Swap by swap: a minibinder for Structural protein 7

The target is Structural protein 7: MKYTVKLGDYWRVQPFSDVPLKLEHKENLPAIVTYCDSNTAYIYTDLEYQIGQKVSVGGYNISGKKFKLIELSITDFPVFETAQIVEKEDM

The starting minibinder is: SRLERAVDRFYEKAAERAGLGRDKLDRLRELERKDRAGEISDEELEEEYRLLARIYQAGLDVVEDDEDLLAAPNQVLFELNERQIKIAERRQ

Plausible as they may be, the structures and binding effects described here are all computed predictions, not measurements.

The binder's R91, on helix 4, rests against the target's F77. Does R91K strengthen binding?

Result: No, predicted binding stays about the same. The lysine makes no lasting contact with the target, so the arginine's touch on F77 probably adds little. The starting sequence remains the working design.

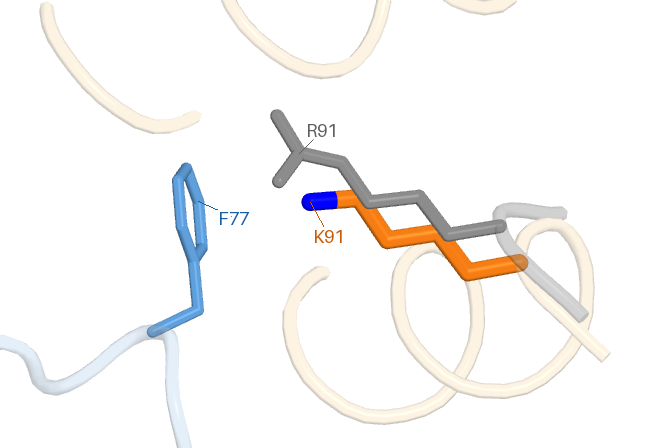
R91K beside the target's F77, with the old side chain in gray, the new one in orange and target residues in blue. These views use one predicted model apiece and draw its polar contacts as dashes; the text counts only contacts that most of the models share.

Near the start of helix 4, the binder's L70 lies against the target's S63. Does the L70T design bind more tightly than the working design?

Result: No, it is predicted to bind about as tightly. The smaller, more polar threonine only grazes the target's N61, I62 and G64, suggesting that this loop asks for little hydrophobic contact. L70 stays.

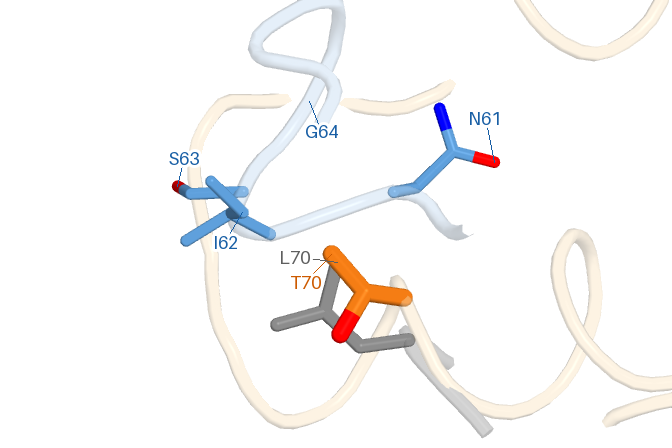
L70T with the target's N61, I62, S63 and G64.

On helix 3, the binder's Q57 sits against the target's Y10 and F80 and hydrogen bonds to the backbone of V79. Would Q57V be expected to raise or lower binding?

Result: Neither; it would likely leave binding unchanged. Valine keeps the Y10 contact but gives up F80 and the hydrogen bond. That bond may be worth little more than the ones glutamine could make with water. The swap is not kept.

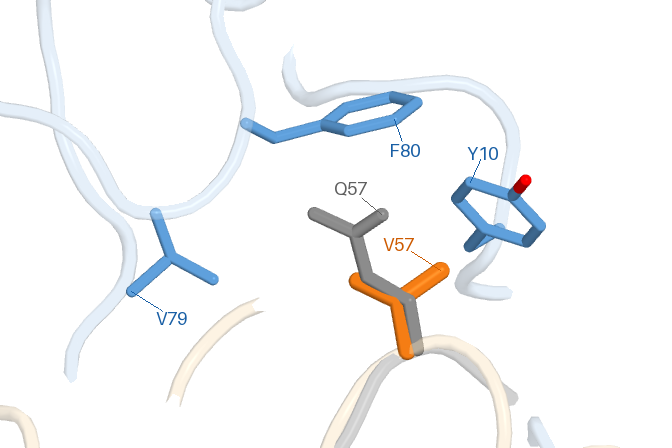
Q57V with the target's Y10, V79 and F80.

The binder's L77, on helix 4, meets the ring of the target's F67. Is L77H deleterious to binding?

Result: Yes, it is predicted to be deleterious, and L77 stays. The modelled complex has no reliable arrangement from which to read new contacts. A plausible reason is that histidine's polar ring suits this hydrophobic spot poorly.

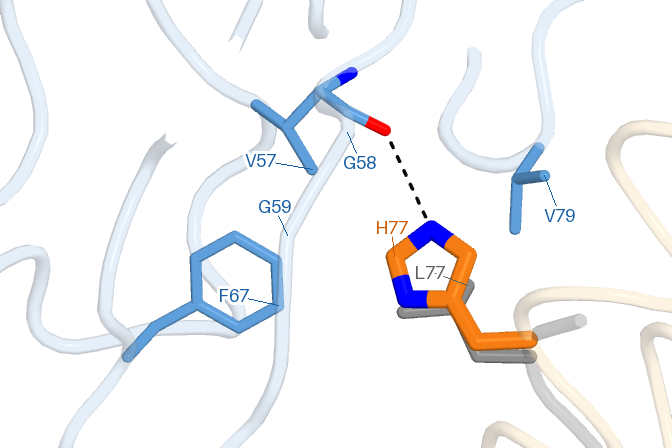
L77H with the target's V57, G58, G59, F67 and V79.

Y56, on the binder's helix 3, nestles against the target's W11 and F80 and hydrogen bonds to W11 and N61. Does Y56F strengthen binding?

Result: No, predicted binding gets weaker, and the binder's placement becomes uncertain. The swap removes only the hydroxyl, so that group's hydrogen bonding probably helps seat the ring. The working design keeps its tyrosine.

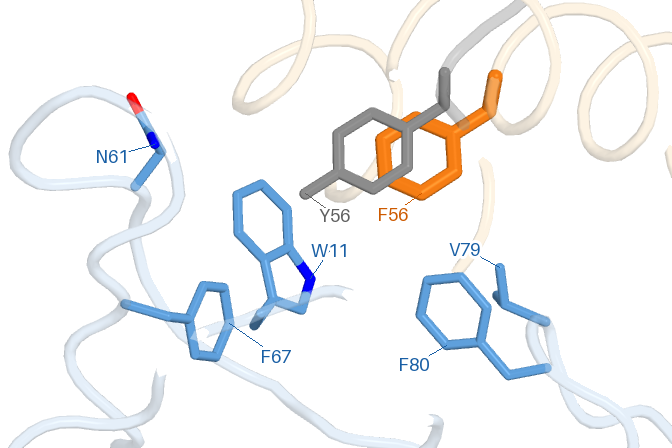
Y56F with the target's W11, N61, F67, V79 and F80.

Back at the binder's L70, which touches the target's S63, does the L70A design bind more tightly than the working design?

Result: No, about as tightly, by prediction. Alanine has no consistent contact with the target, which supports the idea that the leucine's packing is dispensable. The working design is unchanged.

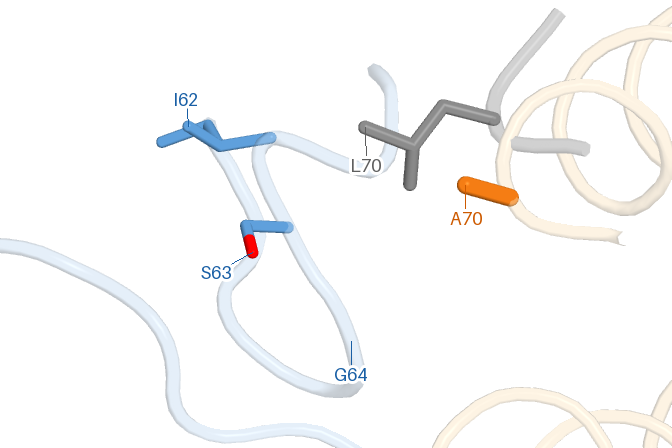
L70A with the target's I62, S63 and G64.

L77I rearranges the branching of the binder side chain that meets the target's F67. Would it be expected to raise or lower binding?

Result: Neither; binding would likely hold steady, and L77 stays. Isoleucine loses F67 and merely brushes the target's W11 and G59. Set beside histidine, this suggests that aliphatic character matters more here than one particular contact.

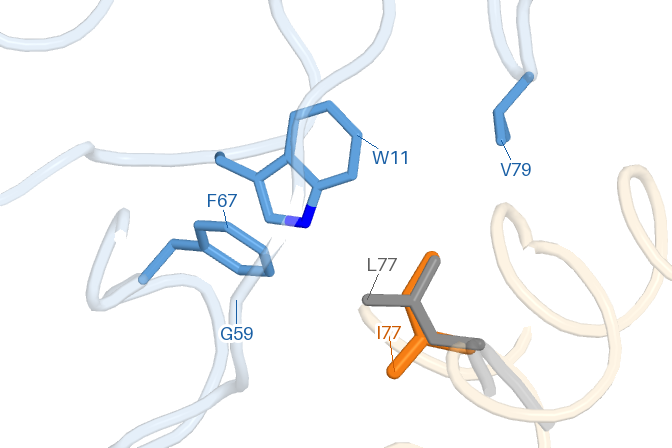
L77I with the target's W11, G59, F67 and V79.

Late in helix 4, the binder's I85 leans on the target's K26. Is I85P deleterious to binding?

Result: No; it is predicted to be advantageous, and it enters the working design. Proline touches the target's E24 as well as K26. The binder's N81 gains hydrogen bonds to the target's H25 and the backbone of V57, while the binder's E89 loses its salt bridge to K26. Proline often bends a helix, and here it may settle the neighboring residues into a better fit.

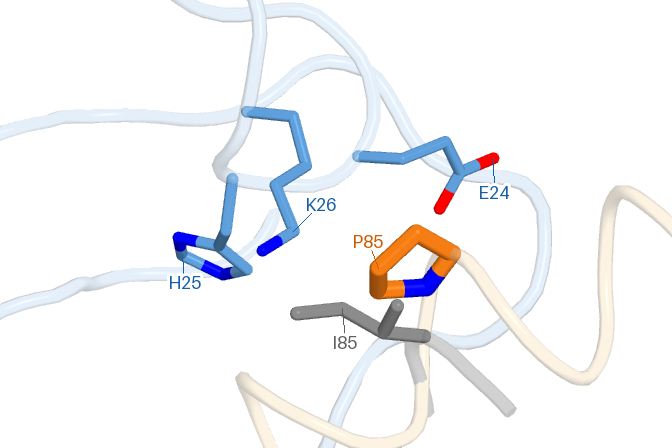
I85P with the target's E24, H25 and K26.

The binder's L80, also on helix 4, contacts the target's V79. Does L80F strengthen binding?

Result: No, predicted binding stays about the same. The ring reaches the target's P78 as well as V79, and the binder's Q84 trades its hydrogen bond to the target's H25 for one to S73. The binder's Y56 also loses its bond to W11. Gains and losses may cancel, and the swap is set aside.

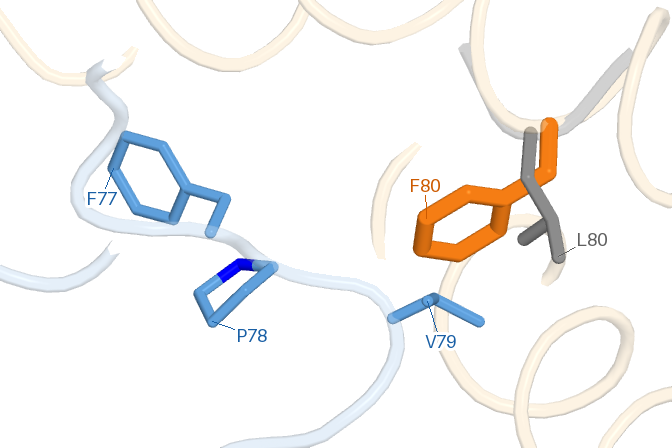
L80F with the target's F77, P78 and V79.

In the working design, L60 on helix 3 lies against the target's Y10 and F80. Does the L60E design bind more tightly?

Result: No, it is expected to bind about as tightly. Glutamate lies along the target's W11 and K65 and forms a salt bridge with the lysine. Meanwhile the binder's Y56 loses its hold on W11 and picks up Y10. The new charge pair may only repay the lost packing, and L60 stays.

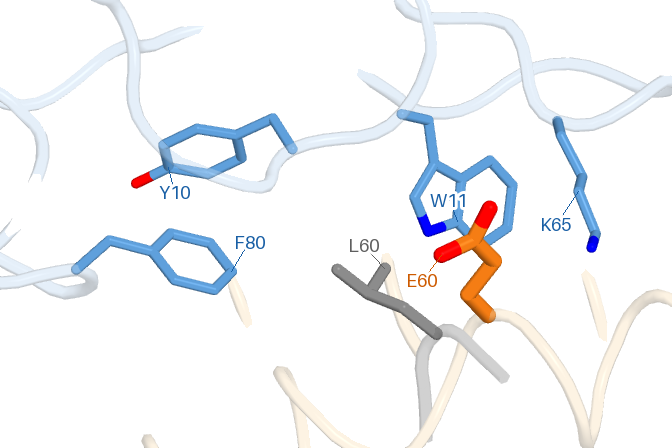
L60E with the target's Y10, W11, K65 and F80.

L60F puts an aromatic ring in place of that same binder leucine, next to the target's Y10 and F80. Would it be expected to raise or lower binding?

Result: Neither; it would likely make little difference. Phenylalanine keeps those contacts and adds the target's W11, but the binder's Y56 again loses its hydrogen bond to W11. Extra bulk alone seems to buy nothing, and the swap is not kept.

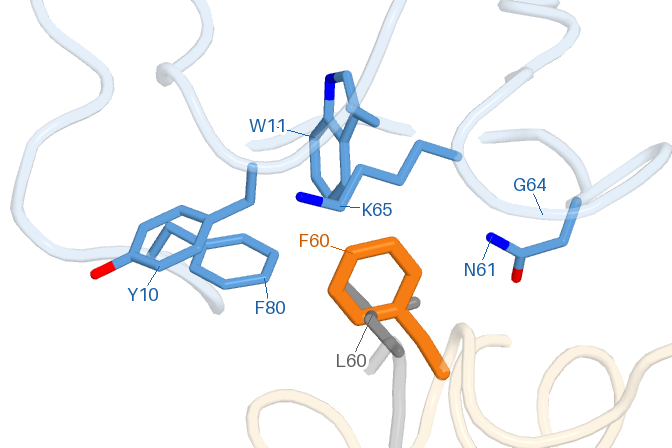
L60F with the target's Y10, W11, N61, G64, K65 and F80.

The binder's Y49, on helix 3, rests on the target's F77 and hydrogen bonds to its backbone. Is Y49F deleterious to binding?

Result: No; the prediction is that it helps, so it joins I85P in the working design. The ring now lies against both F77 and P78 of the target, although the binder's Y56 slips off V79 and its Q84 off T75. Freed from its hydrogen bond, the ring may sit better on this nonpolar patch. The same chemical change that lowers predicted binding at position 56 raises it here.

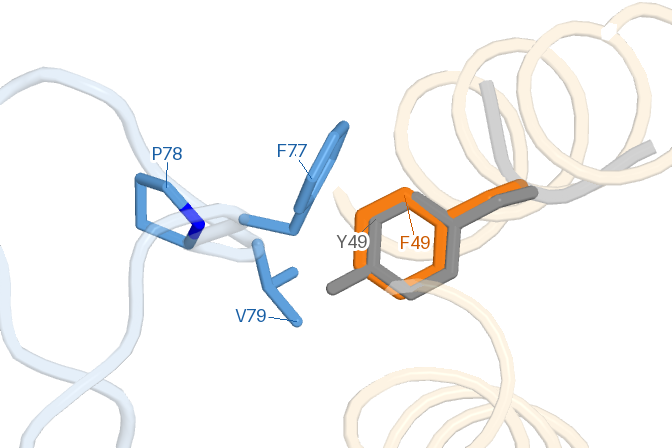
Y49F with the target's F77, P78 and V79.

On helix 4, the binder's Q84 lies against the target's H25 and hydrogen bonds to H25, S56 and the backbone of F77. Does Q84G strengthen binding?

Result: No, predicted binding gets weaker, and Q84 stays. Glycine barely reaches the target's E24 and F77, and the binder's A88 loses contact with E24. The missing hydrogen bonds are the likely cause, perhaps along with glycine's tendency to loosen a helix.

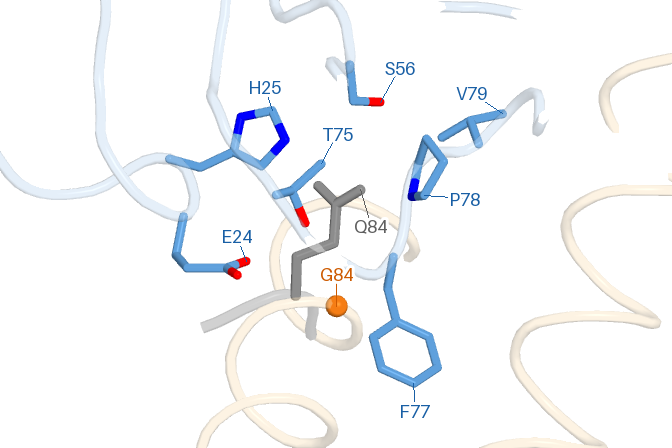
Q84G with the target's E24, H25, S56, T75, F77, P78 and V79.

The binder's E46, on helix 3, also touches the target's F77. Does the charge-reversed E46R design bind more tightly than the working design?

Result: No, about as tightly in the prediction. Arginine only skims F77. Elsewhere the binder's R91 gains a salt bridge to the target's D76, and the binder's Y56 regains V79 but loses its bond to W11. Charge at position 46 seems to matter little, and the glutamate stays.

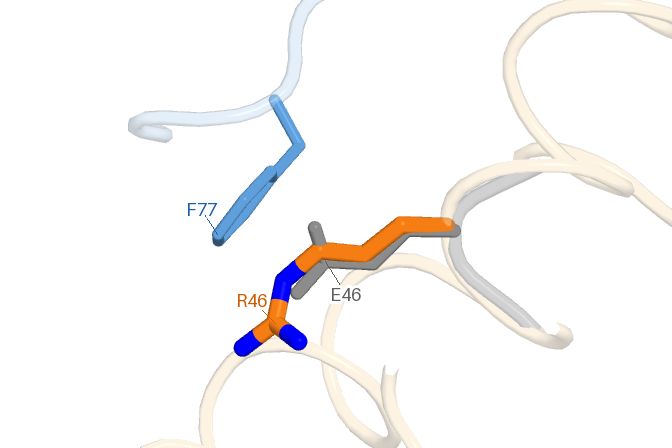
E46R beside the target's F77.

R91Y places a ring where the binder's arginine rests against the target's F77. Would it be expected to raise or lower binding?

Result: Lower it, most likely, and by a large margin. No dependable placement of the binder emerges, so contacts cannot explain the drop. Since lysine is tolerated, the position may prefer a flexible, positively charged side chain to a rigid ring. R91 stays.

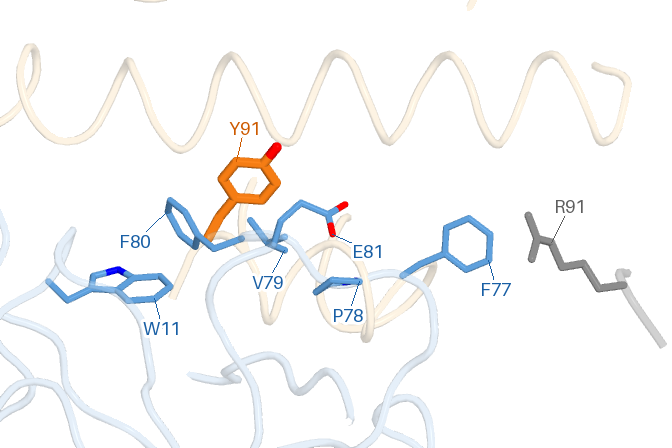
R91Y, laid onto the earlier design's pose, with the target's W11, F77, P78, V79, F80 and E81.

The binder's Q84 still links the target's H25, S56 and F77 backbone through hydrogen bonds. Is Q84H deleterious to binding?

Result: Yes, deleterious by prediction, and the swap is dropped. Histidine keeps the bonds to H25 and F77 and lies against the target's E24, H25 and T75, but misses S56. Glycine misses it too, so glutamine's reach and amide geometry may be what this site needs.

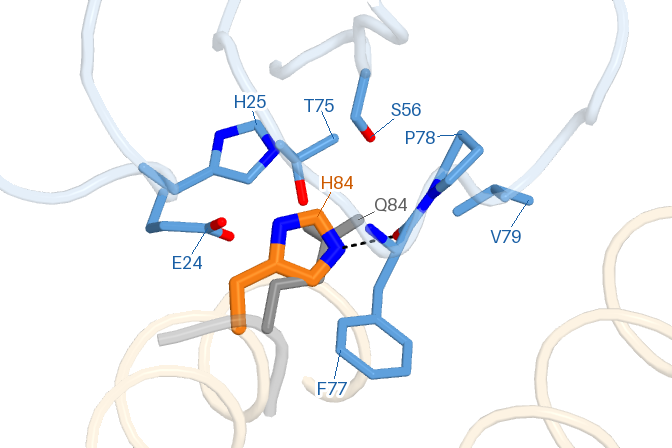
Q84H with the target's E24, H25, S56, T75, F77, P78 and V79.

In the current working design, the binder's L70 sits against the target's N61. Does L70H strengthen binding?

Result: No, predicted binding gets weaker, and L70 stays. Histidine finds no stable contact, but neither does alanine, which is tolerated in the starting design. Lost contact alone therefore does not explain the result; the bulky polar ring may be awkward beside this loop.

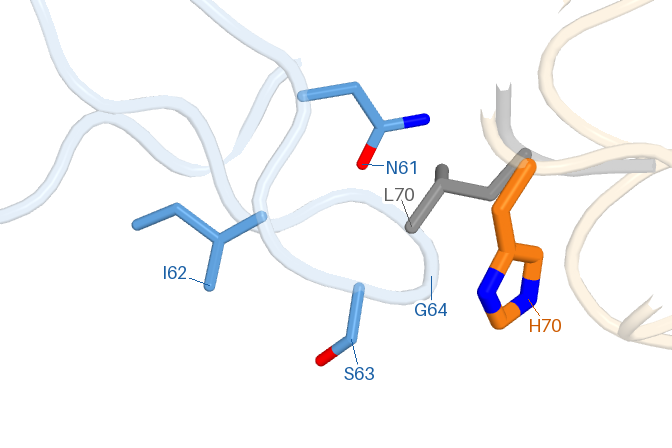
L70H with the target's N61, I62, S63 and G64.

The binder's L60 now touches the target's Y10, W11 and K65. Does the L60P design bind more tightly than the working design?

Result: Yes, it is predicted to bind more tightly, and the swap is kept. Proline retains the leucine's partners, while the binder's Y56 gains packing against the target's N61 and V79, and the binder's P73 meets W11. As glutamate and phenylalanine bring no gain, the benefit may come from a compact residue that reshapes helix 3 and lets its neighbors draw closer.

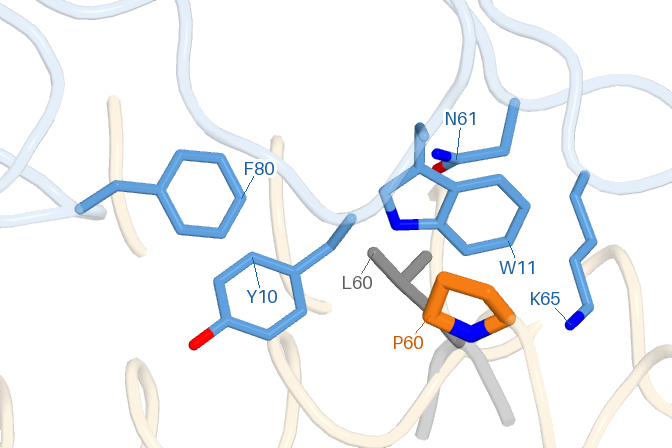
L60P with the target's Y10, W11, N61, K65 and F80.

The best design overall carries Y49F, L60P and I85P. It is predicted to bind far better than the start, and its modelled interface is a confident one.

Its sequence is: SRLERAVDRFYEKAAERAGLGRDKLDRLRELERKDRAGEISDEELEEEFRLLARIYQAGPDVVEDDEDLLAAPNQVLFELNERQPKIAERRQ

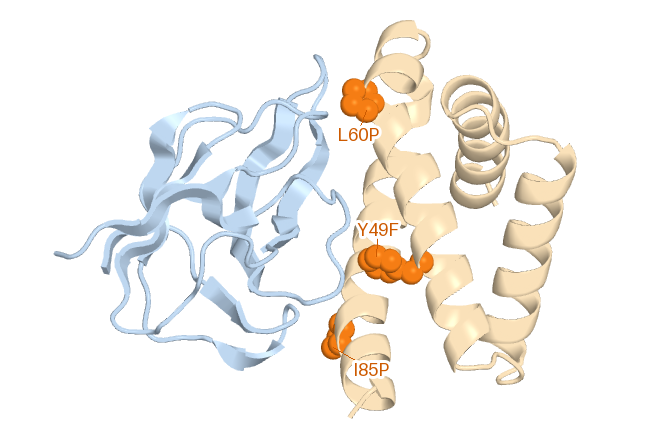
The whole final complex, with the target in pale blue, the binder in pale orange and the side chains that differ from the start as orange spheres.

For this target, the predictions favor a binder that covers its aromatic loops and makes a few well-placed hydrogen bonds. Binder position 56 wants tyrosine, packed among the target's W11, V79 and F80 and bonded to N61; its bond to W11 appears dispensable. Position 84 wants glutamine, reaching the target's H25, S56 and F77 backbone. Position 49 does better with phenylalanine than tyrosine against the target's F77 and P78, and position 77 suits an aliphatic side chain near F67. Proline is favored at 60, beside the target's Y10, W11 and K65, and at 85, beside E24 and K26, probably for how it positions its neighbors.

Binder positions 46, 57 and 80 tolerate the swaps tried, 70 accepts smaller residues, and 91 accepts lysine. The predictions argue against removing the hydroxyl at 56, putting glycine at 84, or putting histidine at 70, 77 or 84, and most strongly against tyrosine at 91.